# Mutations in an antibody Fv against Salibacter phosphoribosylpyrophosphate synthetase

The target was phosphoribosylpyrophosphate synthetase from Salibacter: MSNNQYNTLVEAIKELNNRGYKDELKIYDDLTVEDNNTRINSDDLQIDEHHRFEGMTNPADMSVLYAISKQNKKLGVVVDTYNPKEETAVSKLIQKLEEK

The starting Fv, numbered sequentially along each chain, was: VH: QVQLVQSGGGVVQPGRSLKLSCLASGYTYRILTENWVKQRPGRGLEWIGRIELRDDTIHYNQDFKDRFTISRDKSKNTLYLQMNSLRPEDTAVYYCARGLDGAILDWGQGTLVTVSS VL: DIQMTQSPSTLSASVGDRVTITCKASENIYRALSWYQQKPGKAPKLLIYGAKYLDTGVPSRFSGSGSGTDFTLTISSLQPDDFATYYCGQDYSNTVTFGQGTKVEVK

Modelled complex:
């Protein structure tokens, strides 16, 4: 689900926090996510919204912010910064969640 | 509002050392940077350096690199500035500040350091 | 390092005046330019980031424009609360630099 409701990454981070996405989620290589010292399997996660931004330092640098929930409970955000040199745990998680 | 609380300032003699602290509260995202900025009386703002929270990479203004060290304790969510071989021109207010995407978003209250014989 | 040249250094103005402050970067910083307000004894406060975006709670009389090397802060109708010192700052790469500041004072 794409919302693209925010003009900047700064605005989005602040507004999503106020809307209940309180943390930046830590993603592990096994594609589990940590929330309050509890590991959550990616099968239980969903993307509620995503927002795309051009970098202020270089318009070609793109960031995507994903708001993540577990079964209607808001958890936090994941930030994916474009890096053509490597596939990260973040990008793998997002790809898996988008395929659902 | 204020999410950065500073401590550790004071009056010290030239040649001595001092360590400043900056405690972050509220949300702490790994995409943020944490910065130190100096402001001498009657002078403007001068960036000292920062740490990138994502990977702990540290960048310095070359004017400060040989005497000042930035470090962070993740368990305490606290940023530090170690200042060595202090000189009278180091007399200033020192701010910690958080950055994101080409901007400094918020600032601590400032810590006064006075270097005087 | 990228040098930021801010002008004027001091500006005398009255309530209601339109105030314009300029900032020039020594090389292209794209949109990585912010404006800060500072009052005596207080920390700087973010007004504008990304050259033109107002931070939350900043009055709409403040506006920013520009990209690349030339940037402008405008206060459309100066208010008593706006007498302060203003700084531009760039964070384009691995270093941050600030302009020398503009003191806006009562005429």
């Amino acid at each position: 689900m794409s919302n693209n409701q925010y003009n900047t990454l700064v605005e989005a981070i602040k507004e999503l926090n106020n809307r209940g996405y309180k943390d930046e989620l830590k993603i592990y290589d096994d594609l589990t996510v940590e929330d309050n010292n509890t590991r959550i399997n990616s099968d239980d996660l969903q993307i509620d919204e995503h927002h795309r931004f051009e970098g202020m330092t270089n318009p070609a640098d793109m960031s995507v912010l994903y708001a993540i929930s577990k079964q209607n409970k808001k958890l936090g955000v994941v930030v994916d910064t474009y890096n053509p040199k490597e596939e990260t745990a973040v990008s793998k998680l997002i790809q898996k969640l988008e395929e659902k | 509002q204020v999410q950065l609380v500073q401590s550790g300032g004071g009056v010290v003699q030239p040649g001595r050392s001092l360590k400043l602290s900056c405690l972050a509260s509220g949300y702490t995202y790994r995409i943020l940077t944490e910065n130190w900025v100096k402001q001498r009386p009657g002078r403007g703002l001068e960036w000292i350096g920062r740490i990138e929270l994502r990977d702990d990479t540290i960048h310095y203004n070359q004017d400060f690199k040989d005497r000042f060290t930035i470090s962070r304790d993740k368990s305490k969510n606290t940023l530090y500035l170690q200042m060595n071989s202090l000189r009278p021109e180091d007399t200033a207010v020192y701010y910690c500040a958080r950055g994101l995407d080409g901007a400094i978003l918020d600032w601590g209250q400032g810590t006064l350091v006075t270097v005087s014989s | 390092d990228i040098q930021m040249t801010q002008s004027p250094s001091t500006l005398s103005a009255s309530v209601g005046d339109r105030v314009t402050i300029t900032c020039k970067a020594s090389e292209n910083i794209y949109r990585a330019l912010s404006w800060y307000q500072q009052k005596p004894g207080k920390a700087p406060k973010l007004l504008i980031y990304g050259a033109k975006y107002l931070d939350t709670g900043v009055p709409s009389r403040f506006s920013g424009s520009g990209s690349g090397t030339d940037f402008t802060l405008t206060i459309s109708s100066l208010q008593p609360d706006d007498f302060a010192t203003y700084y531009c700052g760039q964070d384009y790469s691995n270093t941050v630099t600030f302009g020398q500041g503009t003191k806006v004072e009562v005429k």

All structures and effects reported here were computed and, though plausible, have not been confirmed by experiment.

## The VH loops

The first design combined Y27D and R30E in VH CDR-H1. VH Y27 had rested against target N17, while VH R30 had contacted target E24 and shared a backbone hydrogen bond with it. The pair was predicted to diminish binding sharply, and no reliable complex emerged. Two new carboxylates near target D23 and E24 were probably repelled, although neither mutation was tested alone.

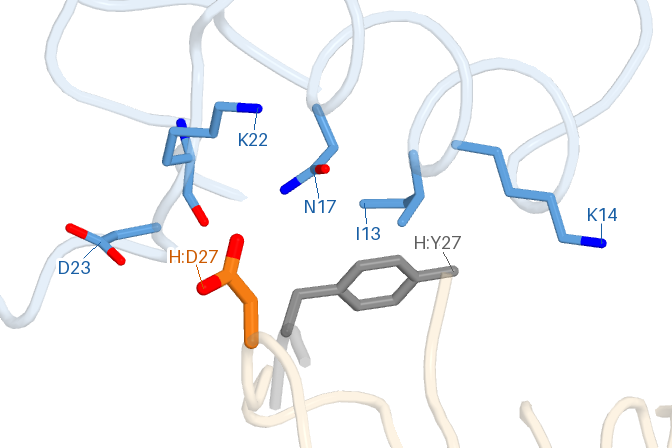
VH Y27D is overlaid on the parent's pose near target N17 and D23, with the old side chain gray, the new one orange and target residues blue. Here and below, any dashes link polar atoms that lie close in one sampled model; the text counts only contacts that most of the models share.

In CDR-H3, VH D101T was paired with VH G102T. The aspartate had lain against target M56 and hydrogen-bonded to its backbone, whereas the glycine had no consistent partner. Predicted binding diminished. VH T102 now touched target M56, but VH T101 made no lasting contact. Either the loss of the aspartate's contacts or a loop stiffened by two β-branched residues could have been responsible.

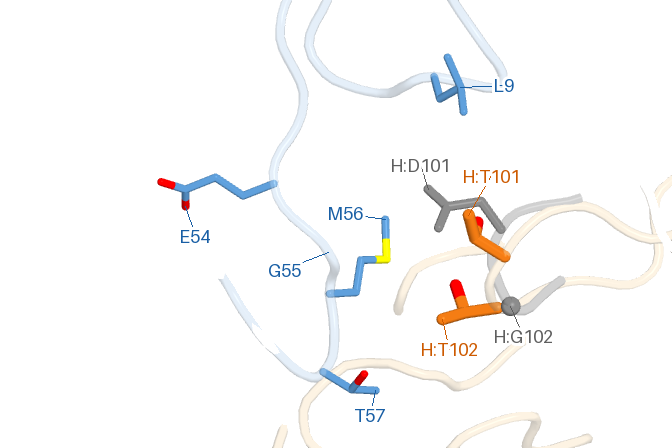
VH D101T and G102T are shown beside target G55, M56 and T57.

Another design carried VH Y29D and L100N. The tyrosine had contacted target I13, D23 and E24 and hydrogen-bonded to N17; the leucine had covered target L9, V10 and I13. Together, the mutations were predicted to diminish binding severely, leaving the Fv without a dependable placement. Both put small polar groups against a largely nonpolar helix face, which likely cost hydrophobic burial.

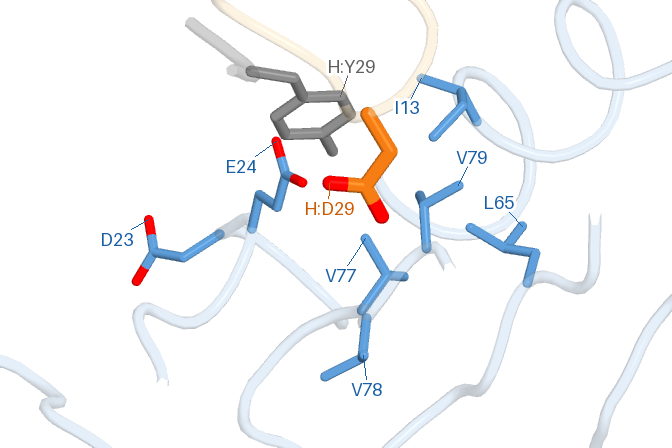
VH Y29D is superimposed on the parent's pose among target I13, D23, E24 and V79.

VH E52K reversed the charge of a CDR-H2 residue that had no persistent contact with the target. It was predicted to boost binding, and this design became the parent. The lysine found no partner either, so direct contacts did not explain the gain. Longer-range electrostatics may have, since the target site was rich in acidic residues.

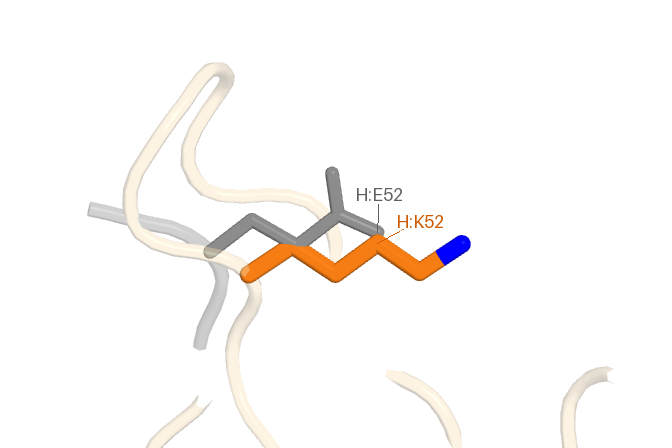
VH E52K is shown with no target residue near enough to draw.

On this background, VH I31F altered a CDR-H1 residue nestled against target L9, I13 and V79. The model predicted greatly diminished binding. The phenylalanine met target I13, E24 and V79 but not L9. Elsewhere, VH L100 gained contact with target I13, and VL R31 no longer lay against target M56. The ring was perhaps too bulky for this hydrophobic patch and shifted the Fv.

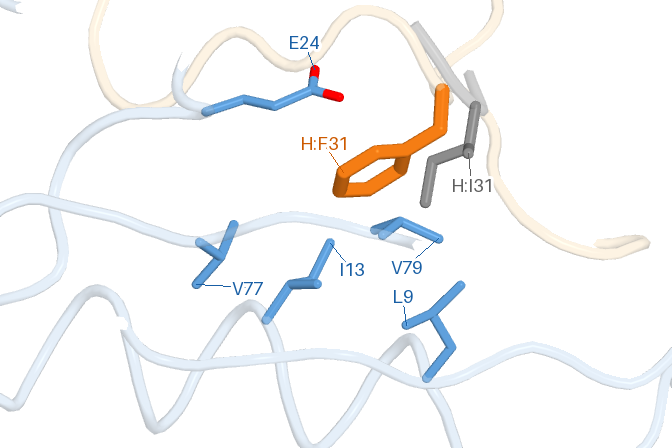
VH I31F appears with target L9, I13, E24 and V79.

## Contacts around target T8–V10 and M56–P59

VL Y30F, in CDR-L1, was introduced with the framework mutation VL Y49S. VL Y30 had leaned on target T57 and P59, and VL Y49 had covered target T8 and V10 while hydrogen-bonding to T8. Binding was predicted to diminish steeply. VL F30 only grazed target M56 and T57, and VL S49 scarcely reached target T8. VL R31 lost its backbone hydrogen bond to target M56, although VL T56 gained a bond to target E15 and VH L100 reached target I13. Shortening VL Y49 was a plausible cause, but its effect was not isolated.

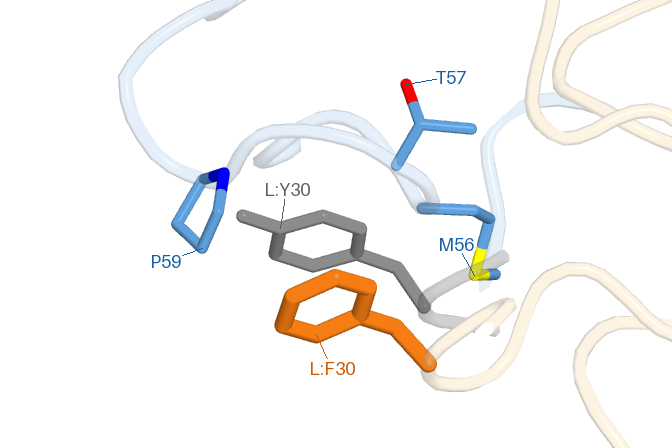
VL Y30F is drawn next to target M56, T57 and P59.

The single mutation VH L100S replaced the leucine that sat on target L9 and V10 in the parent. It was predicted to diminish binding drastically, and the complex could not be modelled with confidence. Serine was probably too short and polar to cover these aliphatic side chains.

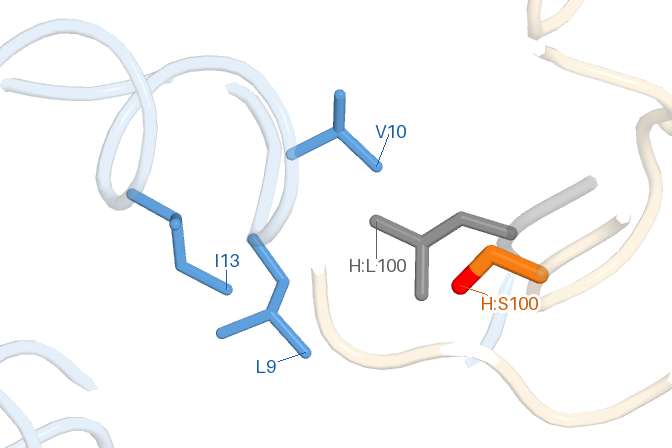
VH L100S is shown with target L9, V10 and I13.

VH R54T was then combined with VL Y49G. In the parent, the CDR-H2 arginine only brushed target T81, while the tyrosine held its contacts with target T8 and V10. Predicted binding was much diminished, and no trustworthy arrangement was found. Both designs that removed VL Y49 had now fared badly, suggesting that its ring and hydroxyl mattered, though each carried a second mutation.

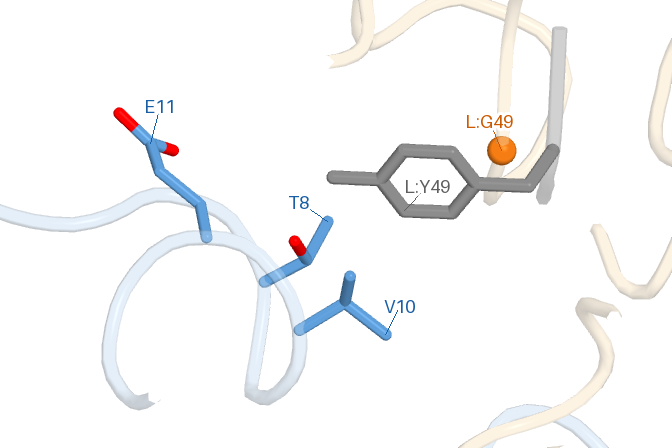
VL Y49G is seen alongside target T8, V10 and E11.

VL Y30N exchanged the tyrosine lying on target T57 and P59 for a small amide. The model predicted a boost in binding, and the mutation joined VH E52K in the parent. The asparagine hydrogen-bonded to the backbone of target T57. A directed polar bond apparently suited this loop better than contact with an aromatic ring.

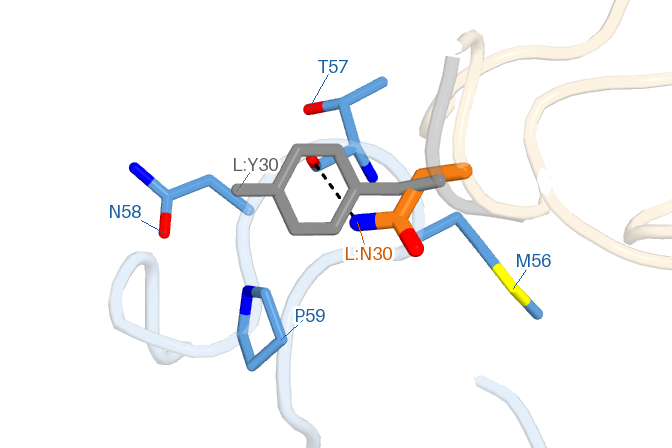
VL Y30N is shown against the target loop from M56 to P59.

In CDR-L3, VL T95R changed a residue with no stable contact with the target. Predicted binding was essentially unchanged, and the parent was retained. The arginine also went unpartnered, suggesting that added positive charge did not help at every position.

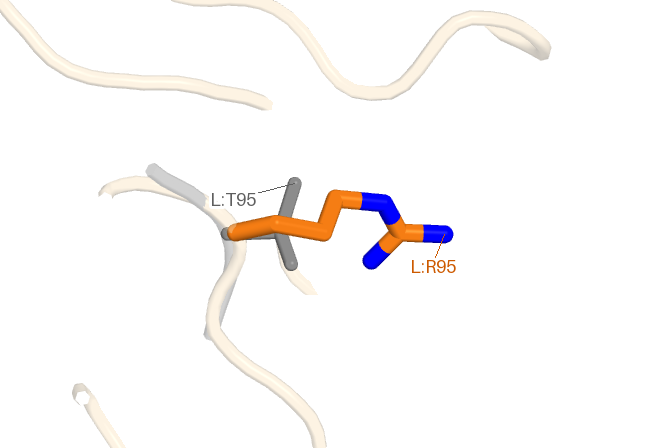
VL T95R appears without any target residue in drawing range.

## CDR-H1 and its partner loops

VH I31N placed an amide where the parent's isoleucine touched target L9 and V79. This was predicted to diminish binding strongly. The asparagine made only a glancing contact with target T81. VH Y27 lost target D23 and VH L100 lost target L9, while VL Y53 picked up target N7. Taken with VH I31F, the result implied that this position needed both hydrophobicity and moderate size.

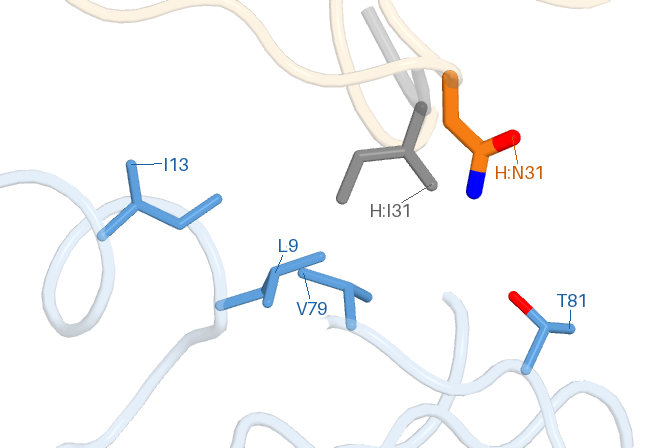
VH I31N is drawn among target L9, I13, V79 and T81.

The next design joined VH G26Q to VL N30D. The CDR-H1 glycine had skimmed target D23, and the asparagine had bonded to the backbone of target T57. Modelled binding diminished substantially. VH Q26 still hardly touched target D23, and VL D30 kept only a faint contact with target T57. VH Y27 also parted from target I13, and VH T28 lost its backbone hydrogen bond to target D23. An aspartate side chain cannot donate a hydrogen bond as asparagine can, and replacing glycine may have distorted CDR-H1; either could explain the loss.

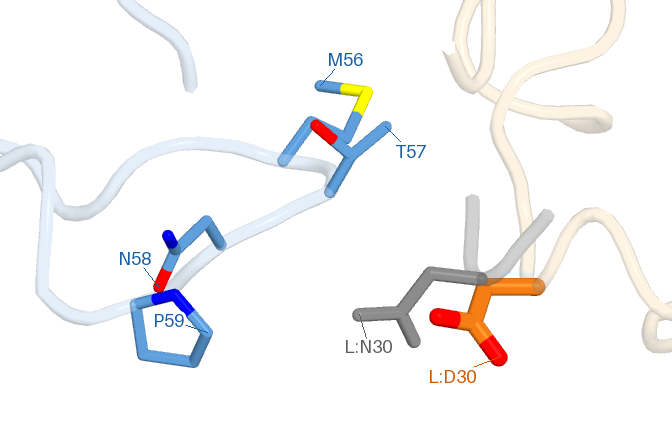
VL N30D is shown near target T57, N58 and P59.

VH Y29F and D101L were made together. The tyrosine had spanned target I13, E24, V77 and V79, while the aspartate had contacted target G55 and M56 and bonded to the M56 backbone. The combination was predicted to diminish binding markedly and gave no credible complex. Each mutation removed a hydrogen-bonding group, so the greasier side chains may have fitted poorly beside the target's polar loops, but their contributions could not be separated.

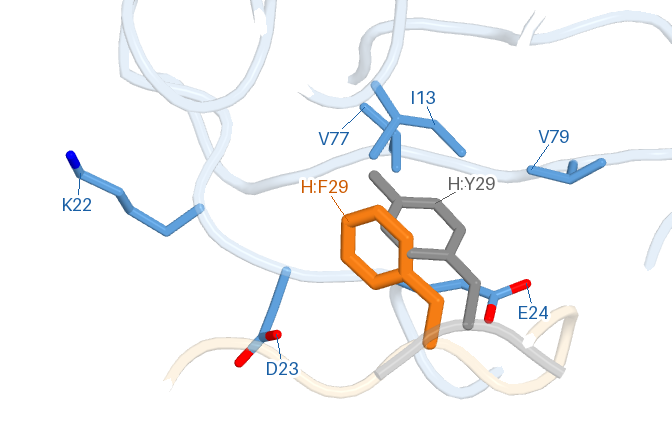
VH Y29F appears with target I13, E24, V77 and V79.

## The CDR3 loops and CDR-H2

VH L100I substituted an isomer for the leucine on target L9 and V10. The model predicted little change in binding, and leucine was kept. The isoleucine lay against target M56 instead, VH D101 lost both its contact and its hydrogen bond there, and VH I31 left target V79. An aliphatic residue thus seemed tolerable where serine was not, and the VH D101 bond appeared dispensable in this arrangement.

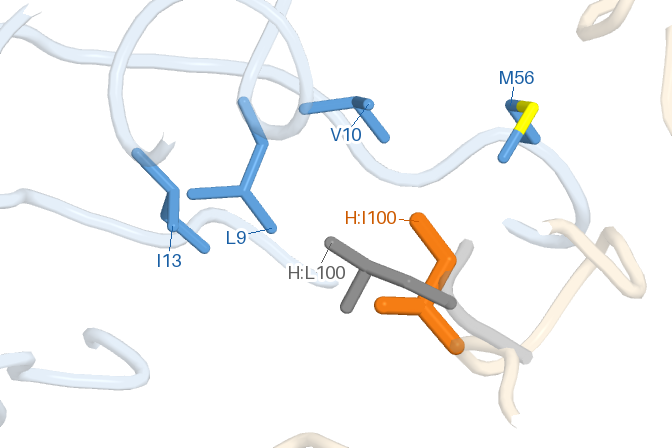
VH L100I is shown with target L9, V10, I13 and M56.

VL Y92Q replaced a CDR-L3 tyrosine that rested on target T57. It was predicted to diminish binding. The glutamine kept that contact and added a hydrogen bond to the backbone of target T57, which VL A32 now also touched. Across the interface, however, VH Y27 and T28 lost their interactions with target D23, and VH Y29 lost target V79. The local gain may have come at the expense of CDR-H1 seating.

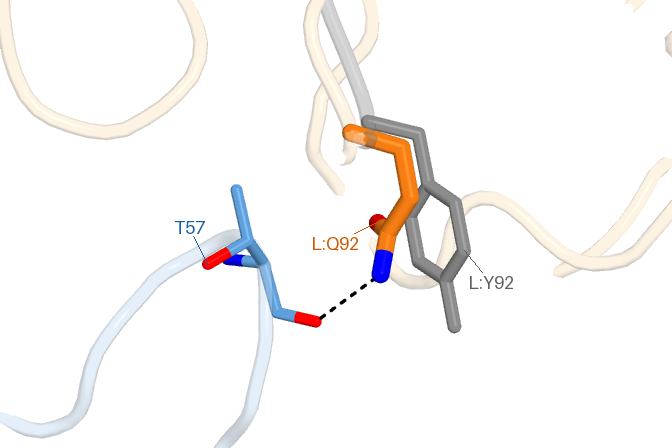
VL Y92Q is drawn beside target T57.

VH R54E was paired with VL S93N in CDR-L3. The arginine had lain against target T81, and the serine had no regular contact. The design was predicted to boost binding, and both mutations were kept. VH E54 hydrogen-bonded to target N83 despite lying near the like charge of target E86, and VH Y29 gained contact with target D23. VL N93 remained unengaged. The new hydrogen bond was a plausible source of the gain, although neither mutation was examined separately.

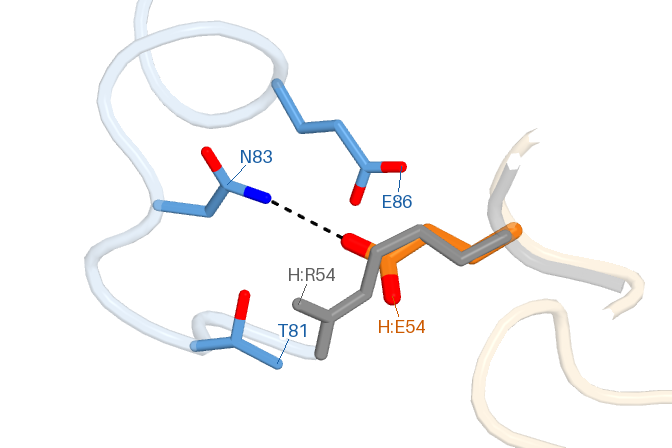
VH R54E is shown with target T81, N83 and E86.

## The interface as a whole

The best design carried VH E52K and R54E with VL Y30N and S93N, which together were predicted to boost binding greatly over the starting Fv. Its sequence was: VH: QVQLVQSGGGVVQPGRSLKLSCLASGYTYRILTENWVKQRPGRGLEWIGRIKLEDDTIHYNQDFKDRFTISRDKSKNTLYLQMNSLRPEDTAVYYCARGLDGAILDWGQGTLVTVSS VL: DIQMTQSPSTLSASVGDRVTITCKASENINRALSWYQQKPGKAPKLLIYGAKYLDTGVPSRFSGSGSGTDFTLTISSLQPDDFATYYCGQDYNNTVTFGQGTKVEVK

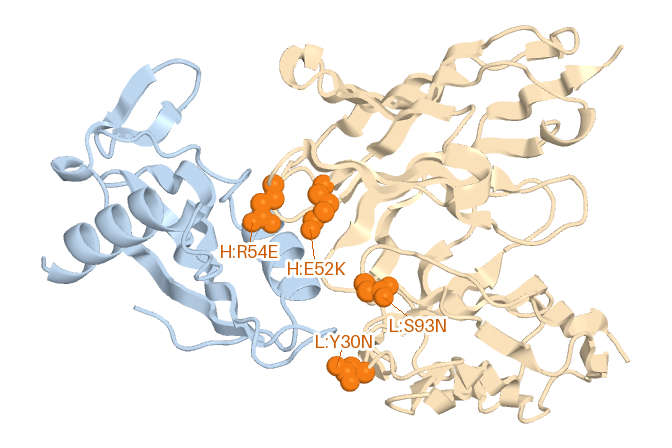
The final complex is shown with the target pale blue, the binder pale orange and side chains that differ from the start as orange spheres.

The predictions favored a hydrophobic centre, with medium-sized aliphatic residues at VH 31 and 100 covering target L9, V10 and V79, flanked by tyrosines at VH 27 and 29 and VL 49. Around it, VH R30 formed salt bridges with target E24 and E86, and VL D55 with target K14. The target's M56–T57 loop was held through backbone hydrogen bonds with VH D101, VL R31 and an asparagine at VL 30, with tyrosine preferred to glutamine at VL 92. In CDR-H2, the model favored lysine at VH 52 and, less certainly, glutamate at VH 54.

The clearest changes to avoid were small polar residues at VH 31 or 100 and a bulky ring at VH 31. Paired mutations also argued, less directly, against acidic residues in CDR-H1 near target D23 and E24, aspartate at VL 30, and truncation of VL Y49.